Interviewer: The target is a Marinobacter ABC-type transport auxiliary lipoprotein component domain-containing protein.

Target sequence: MKPSISVTAAVIAGLMSLPGCTVLPRPDPPRVMDFPVPELPRQTDGAAPAMPVTLRVDTPHASEPFNGTGILAKPQPWEFRIYGGVRWRDNIPVIMRDLLAGVLRSSGSYHGVISDTNPATAQHSLITELSAFHTERPGLTAPDTTRQYDAVIELHAQLLDNRSRATLCARSFRATEPIRPEDTAVEAAVLALAAAGQALALELRDWLQACPHQP

Starting minibinder: SPARRRAERLLRELMEQYHVQNFDEVREVVERFAREIVRRPEAGGETIEELQEASKKESKREVSEANDGILTSDDFIDQALQIMLEMVLA

Predicted complex (target, then binder):
Amino acid sequence: MKPSISVTAAVIAGLMSLPGCTVLPRPDPPRVMDFPVPELPRQTDGAAPAMPVTLRVDTPHASEPFNGTGILAKPQPWEFRIYGGVRWRDNIPVIMRDLLAGVLRSSGSYHGVISDTNPATAQHSLITELSAFHTERPGLTAPDTTRQYDAVIELHAQLLDNRSRATLCARSFRATEPIRPEDTAVEAAVLALAAAGQALALELRDWLQACPHQP
Amino acid sequence: SPARRRAERLLRELMEQYHVQNFDEVREVVERFAREIVRRPEAGGETIEELQEASKKESKREVSEANDGILTSDDFIDQALQIMLEMVLA
Repeated sequence: MKPSISVTAAVIAGLMSLPGCTVLPRPDPPRVMDFPVPELPRQTDGAAPAMPVTLRVDTPHASEPFNGTGILAKPQPWEFRIYGGVRWRDNIPVIMRDLLAGVLRSSGSYHGVISDTNPATAQHSLITELSAFHTERPGLTAPDTTRQYDAVIELHAQLLDNRSRATLCARSFRATEPIRPEDTAVEAAVLALAAAGQALALELRDWLQACPHQP
Repeated sequence: SPARRRAERLLRELMEQYHVQNFDEVREVVERFAREIVRRPEAGGETIEELQEASKKESKREVSEANDGILTSDDFIDQALQIMLEMVLA
């Protein structure tokens, strides 16, 4: 006896409700991912009074592949790949600038925090170079024993006095966040990168508060 | 077969668009799940929709494993399964 026509028809009907695969796949446009950073309360605990300086946060310098909208993975030490079907809402350096400016503005340590698109005068500039903004397998230099990934962000930063052109302090930052192996959604990479970015930005905030602010 | 050749061409194009690698491994995973969907009757009171959703969730995990652990979108999984189901039913 042939299988039930109603079971076969139900499977076919369910499949036929899906668009677009009978001739050639039609690509869906990529989903546009925001960088979800929770709003931080204004920091007031133990902080010194606000300095009478305006801080400019420059857009990080970045080269390929970190200067585009691709969400990046590093499965091998020599290879970058792109998560399919998704992109960031803006170029990665702009996302990073907005994150840093927001965290620094919430600190209350400065008279003002402006971005490099603002023509106003600033006494100091935060100049950064972005060298990692991707997921990668843990222990890239060790045997590959897992397929899970960590989010990694790496940033080199210096605080510049705009009048004297002196570098007041400089430091490198690296933040990592694991992606749980049970997570099967690409959103897990986005959330881990956002968590790594927030952790890095908070560490950078604290570092800047300890910097000398005069040559 | 013509159906298989067409399905494999479409899957390669989809994988290129979604930056998914390892064609043979991904095809094997997606084809297996497509054949499981076709063979499964309604059992234990589960609807076909519930069976398809469970199969999609598991296929996502296995496709990621075939793709060097890199996660992929629901859109890729839906279209890849559709391509293979059409081949299996041909």

Every structure here, and every gain, loss or neutral effect, is computed rather than measured.

The first trial is I48E in the binder. What happens?

Designer: I48, in helix 3, rests against target A10 and V11. The mutation is predicted to be deleterious, so the starting design remains the template. The variant cannot be placed reliably, but a charge probably suits those nonpolar residues poorly.

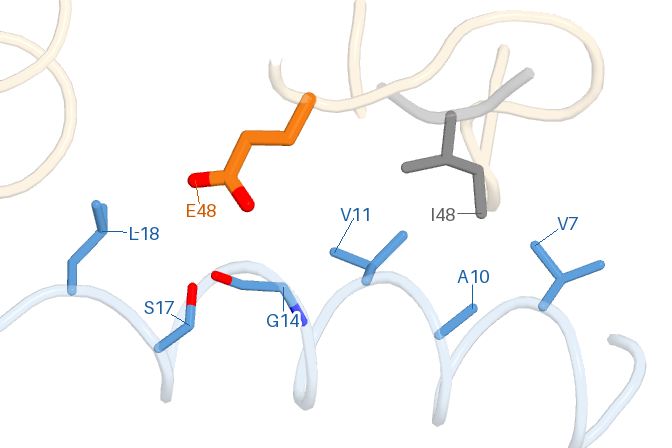
I48E laid onto the earlier pose, with the old side chain gray, the new one orange and target residues, including A10 and V11, blue. In every panel, a dashed line is a polar contact in that particular model; some don't hold up in repeat predictions, and the text doesn't count them.

Interviewer: What about K60Q, where the helix 3 lysine touches target T184?

Designer: Predicted affinity is far higher, and this becomes the template. Q60 hydrogen-bonds to target T184 and lies against both it and A185. The binder shifts, its T72 gaining a backbone hydrogen bond with target V186 while its Y18 loses one with target G84. The neutral amide may seat the T184 loop better than lysine does.

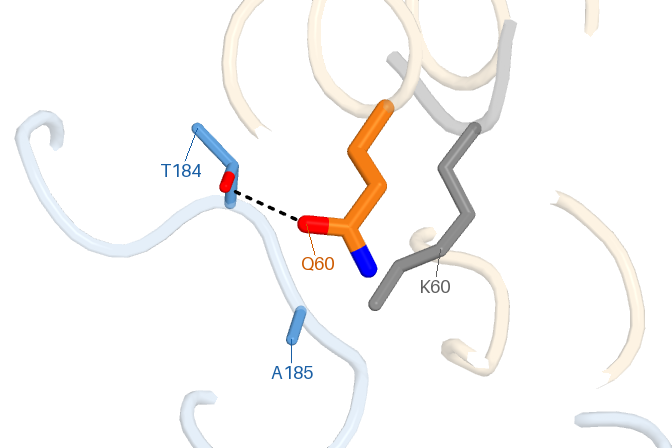
K60Q with target T184 and A185.

Interviewer: And T72V, at the binder loop residue whose backbone now pairs with target V186?

Designer: It comes out ahead in the prediction and is kept. The pose moves again, leaving V72 only grazing V186. Binder I70 picks up target P75, and binder L71 loses target A185. These contacts don't clearly explain the gain.

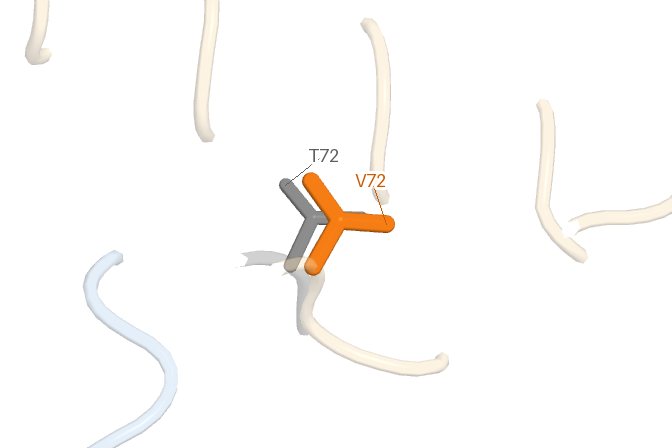
Close-up of T72V.

Interviewer: Binder P41, in helix 2, has no lasting contact with the target. How does P41A fare?

Designer: It is predicted to boost binding, and joins K60Q+T72V in the template. Alanine makes no consistent contact either, but binder L71 regains target A185. Replacing proline may favor the helix and help indirectly.

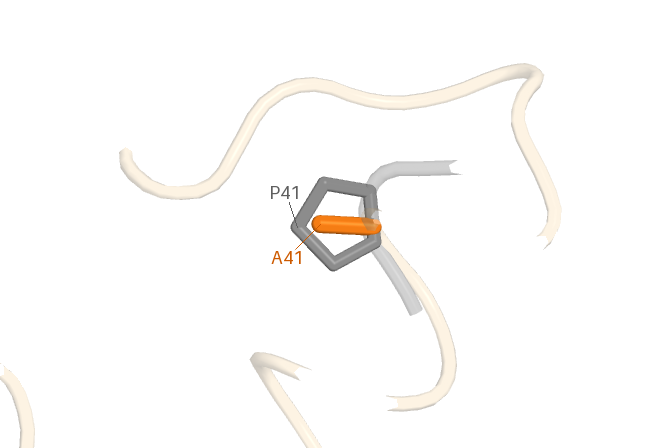
Close-up of P41A.

Interviewer: What does L71F do in the binder's loop?

Designer: L71 nestles among target Y83, I179, T184, A185 and V186. Phenylalanine underperforms badly in silico, so leucine stays. The ring keeps only Y83, A185 and V186, the pose shifts, and binder K57 and Q60 lose target T184. The pocket seems to fit a branched side chain better than a large, flat one.

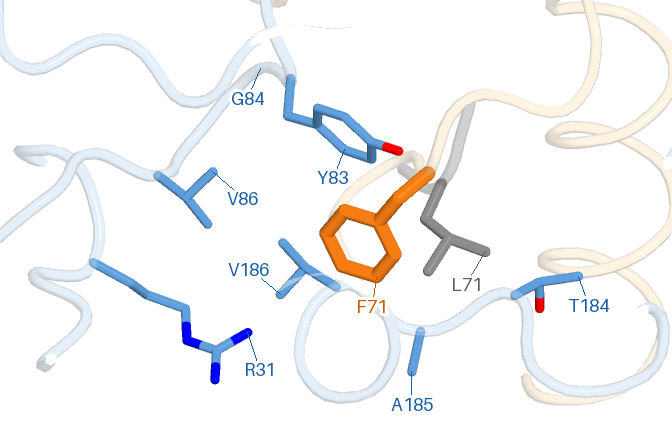
L71F overlaid on the new pose, with target residues including Y83, T184, A185 and V186.

Interviewer: And next door, V72K?

Designer: In the current template, binder V72 shares a backbone hydrogen bond with target V186. Predicted affinity is much lower with lysine, and valine is retained. No reliable pose emerges, so it is only a guess that a long, charged side chain unsettles this loop.

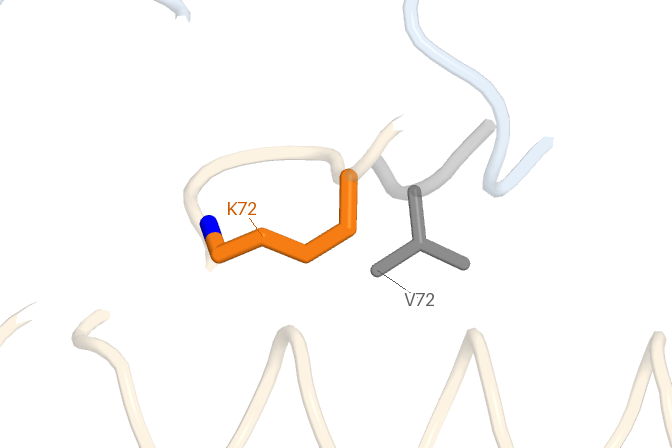
Close-up of V72K.

Interviewer: Binder E13, in helix 1, just brushes target V23 and L24. What comes of E13A?

Designer: It is predicted to be neutral, leaving the template unchanged. Alanine has no persistent target contact, which suggests that the glutamate contributes little.

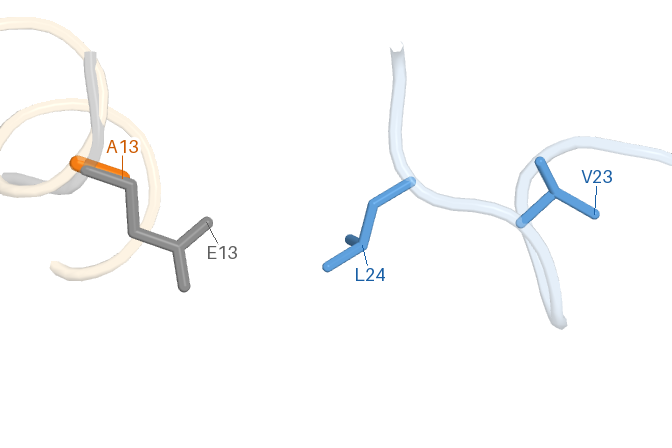
E13A with target V23 and L24.

Interviewer: How about D75E? That helix 4 aspartate sits near another negative charge, target D28.

Designer: The two designs come out level in the prediction, and D75 stays. The longer glutamate reaches target R31 to form a salt bridge. Perhaps the cost of shedding water and ordering the side chain offsets that attraction.

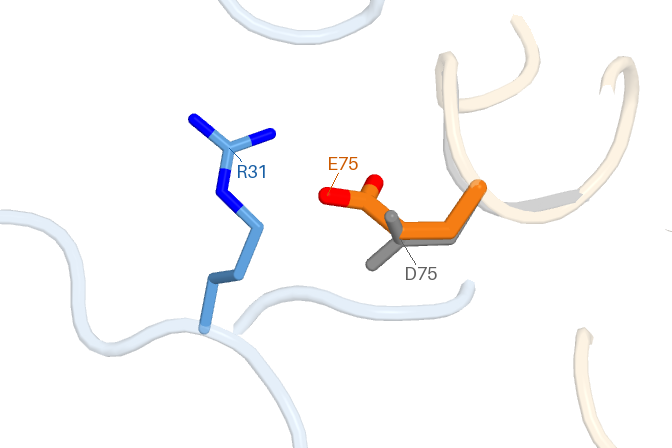
D75E overlaid on the new pose, with target R31.

Interviewer: What happens with S64N, where the helix 3 serine skims target T184?

Designer: Predicted affinity is about the same, so the mutation isn't carried forward. Asparagine hydrogen-bonds to the T184 backbone, while binder H19 and I48 pick up target G84 and V11, respectively. The new bond may merely replace one with water.

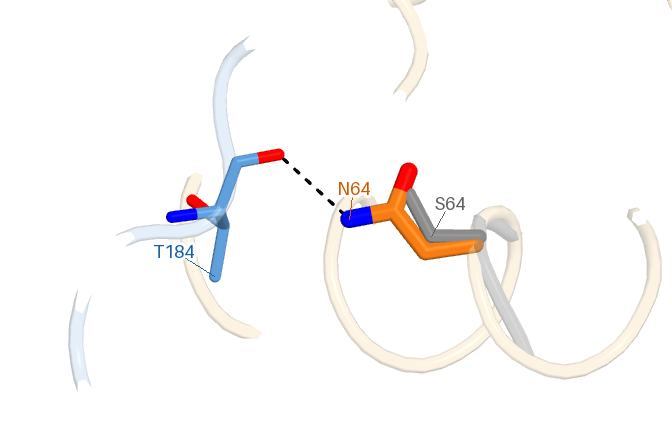
S64N overlaid on the new pose, with target T184.

Interviewer: Q17N shortens a helix 1 side chain lying against target P27. Does that matter?

Designer: The effect is neutral in silico, and Q17 remains. Asparagine still reaches P27, and binder Q82 gains contact with target L18. Either amide length seems adequate here.

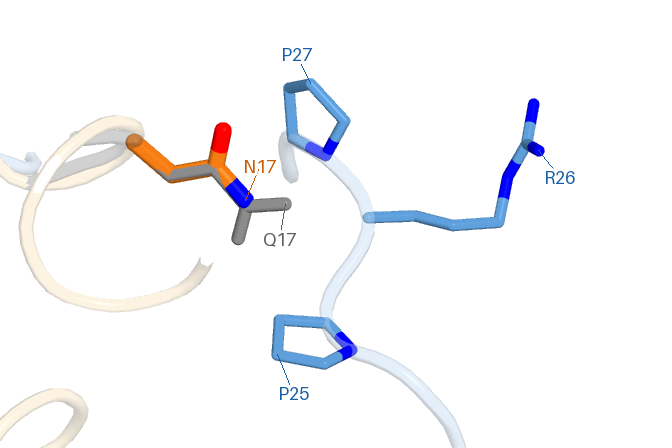
Q17N overlaid on the new pose, with target P25, R26 and P27.

Interviewer: Binder loop residue Q21 leans on target R81. What does Q21E bring?

Designer: It ties with the template in the prediction and is set aside. Glutamate touches R81 too, but forms no salt bridge. Placing opposite charges near each other is apparently not enough.

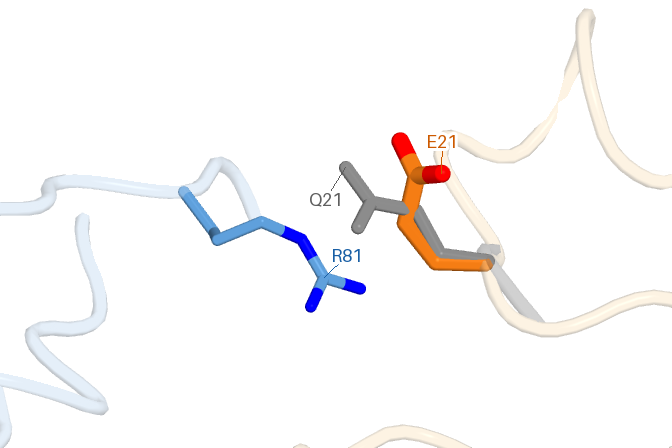
Q21E overlaid on the new pose, with target R81.

Interviewer: And N67E, where the binder's loop asparagine hydrogen-bonds to that same arginine?

Designer: That is predicted to diminish binding sharply, so N67 stays. E67 makes a salt bridge and a backbone hydrogen bond with target R81, but binder D68 loses its own salt bridge to it. The adjacent acids probably compete, and contacts gained elsewhere, with target G84, V11 and L18, don't appear to compensate.

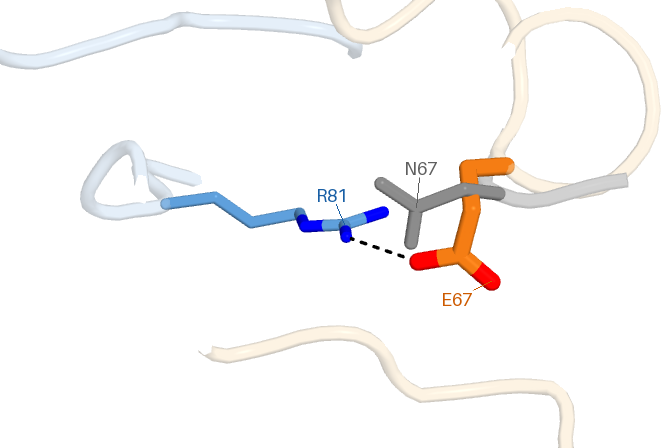
N67E overlaid on the new pose, with target R81.

Interviewer: In helix 1, binder L10 sits against target V23 and L24. How does L10R compare?

Designer: Predicted affinity hardly moves, and the template keeps leucine. Arginine holds no stable contact with the target, so this hydrophobic contact looks dispensable.

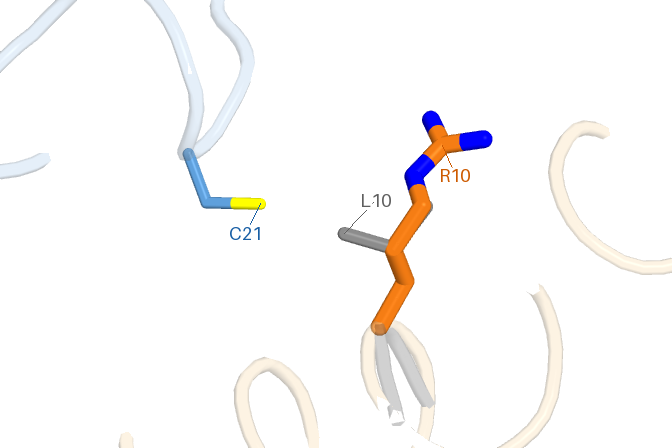
L10R overlaid on the new pose, with target C21.

Interviewer: Back at binder E13, with its faint touch on target V23 and L24, what about E13W?

Designer: It neither outperforms nor underperforms in silico, and isn't adopted. Tryptophan spreads across target L24, P25, R26 and P27. Since alanine, glutamate and tryptophan fare alike, covering this stretch from position 13 seems to add little.

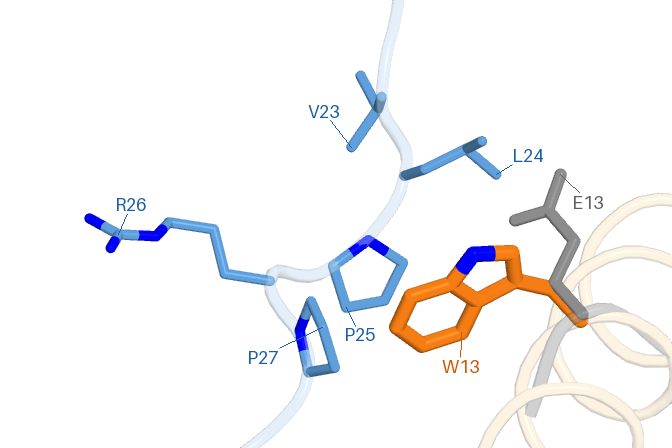
E13W with target V23 through P27.

Interviewer: And R61Y, at a helix 3 arginine that touches target T184?

Designer: It comes out behind in the prediction, so R61 is kept. Tyrosine still meets T184, and binder L89 gains target V11, but binder Q60 loses target A185. The rigid ring may disturb its neighbor's fit.

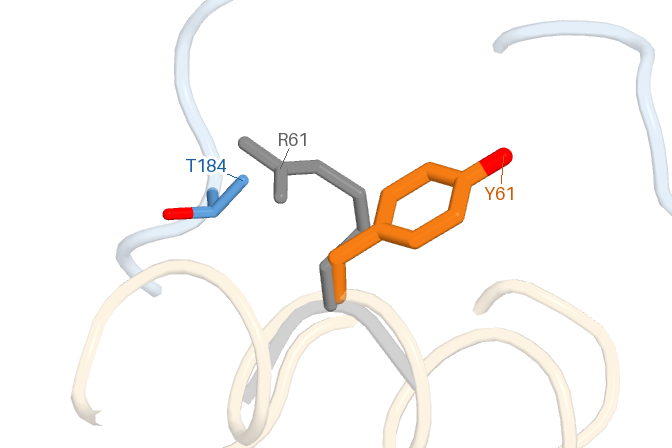
R61Y overlaid on the new pose, with target T184.

Interviewer: Which design ranks highest overall?

Designer: P41A+K60Q+T72V, which far outperforms the start in silico and has a confidently modelled interface.

Its sequence: SPARRRAERLLRELMEQYHVQNFDEVREVVERFAREIVRRAEAGGETIEELQEASKKESQREVSEANDGILVSDDFIDQALQIMLEMVLA

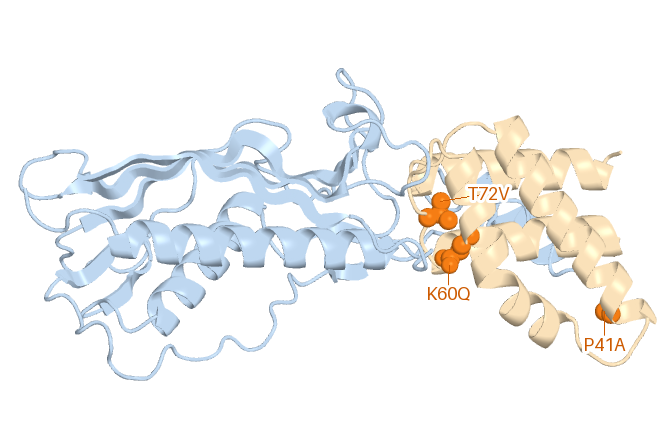
The final complex, with the target pale blue, the binder pale orange and the side chains of P41A+K60Q+T72V as orange spheres.

Interviewer: So what does this target want from a binder?

Designer: The predictions favor a close fit to the target loop from T184 to V186. On the binder, that means a hydrogen-bonding glutamine at 60, arginine over tyrosine at 61, leucine over phenylalanine at 71, and a compact, nonpolar valine at 72, where the backbone pairs with the target. Away from the interface, alanine is preferred to proline at 41.

The other likely anchor is target R81, held by the binder's neutral N67 and acidic D68. Nearby, binder I70 lies against target A73, P75, R81, Y83 and Y149, though no trial varies 68 or 70.

The predictions argue against glutamate at binder positions 48 and 67, and against lysine at 72. Positions 10, 13, 17, 21, 64 and 75 tolerate the mutations tried without benefit, so preserving the two anchors appears to matter more than adding contacts around them.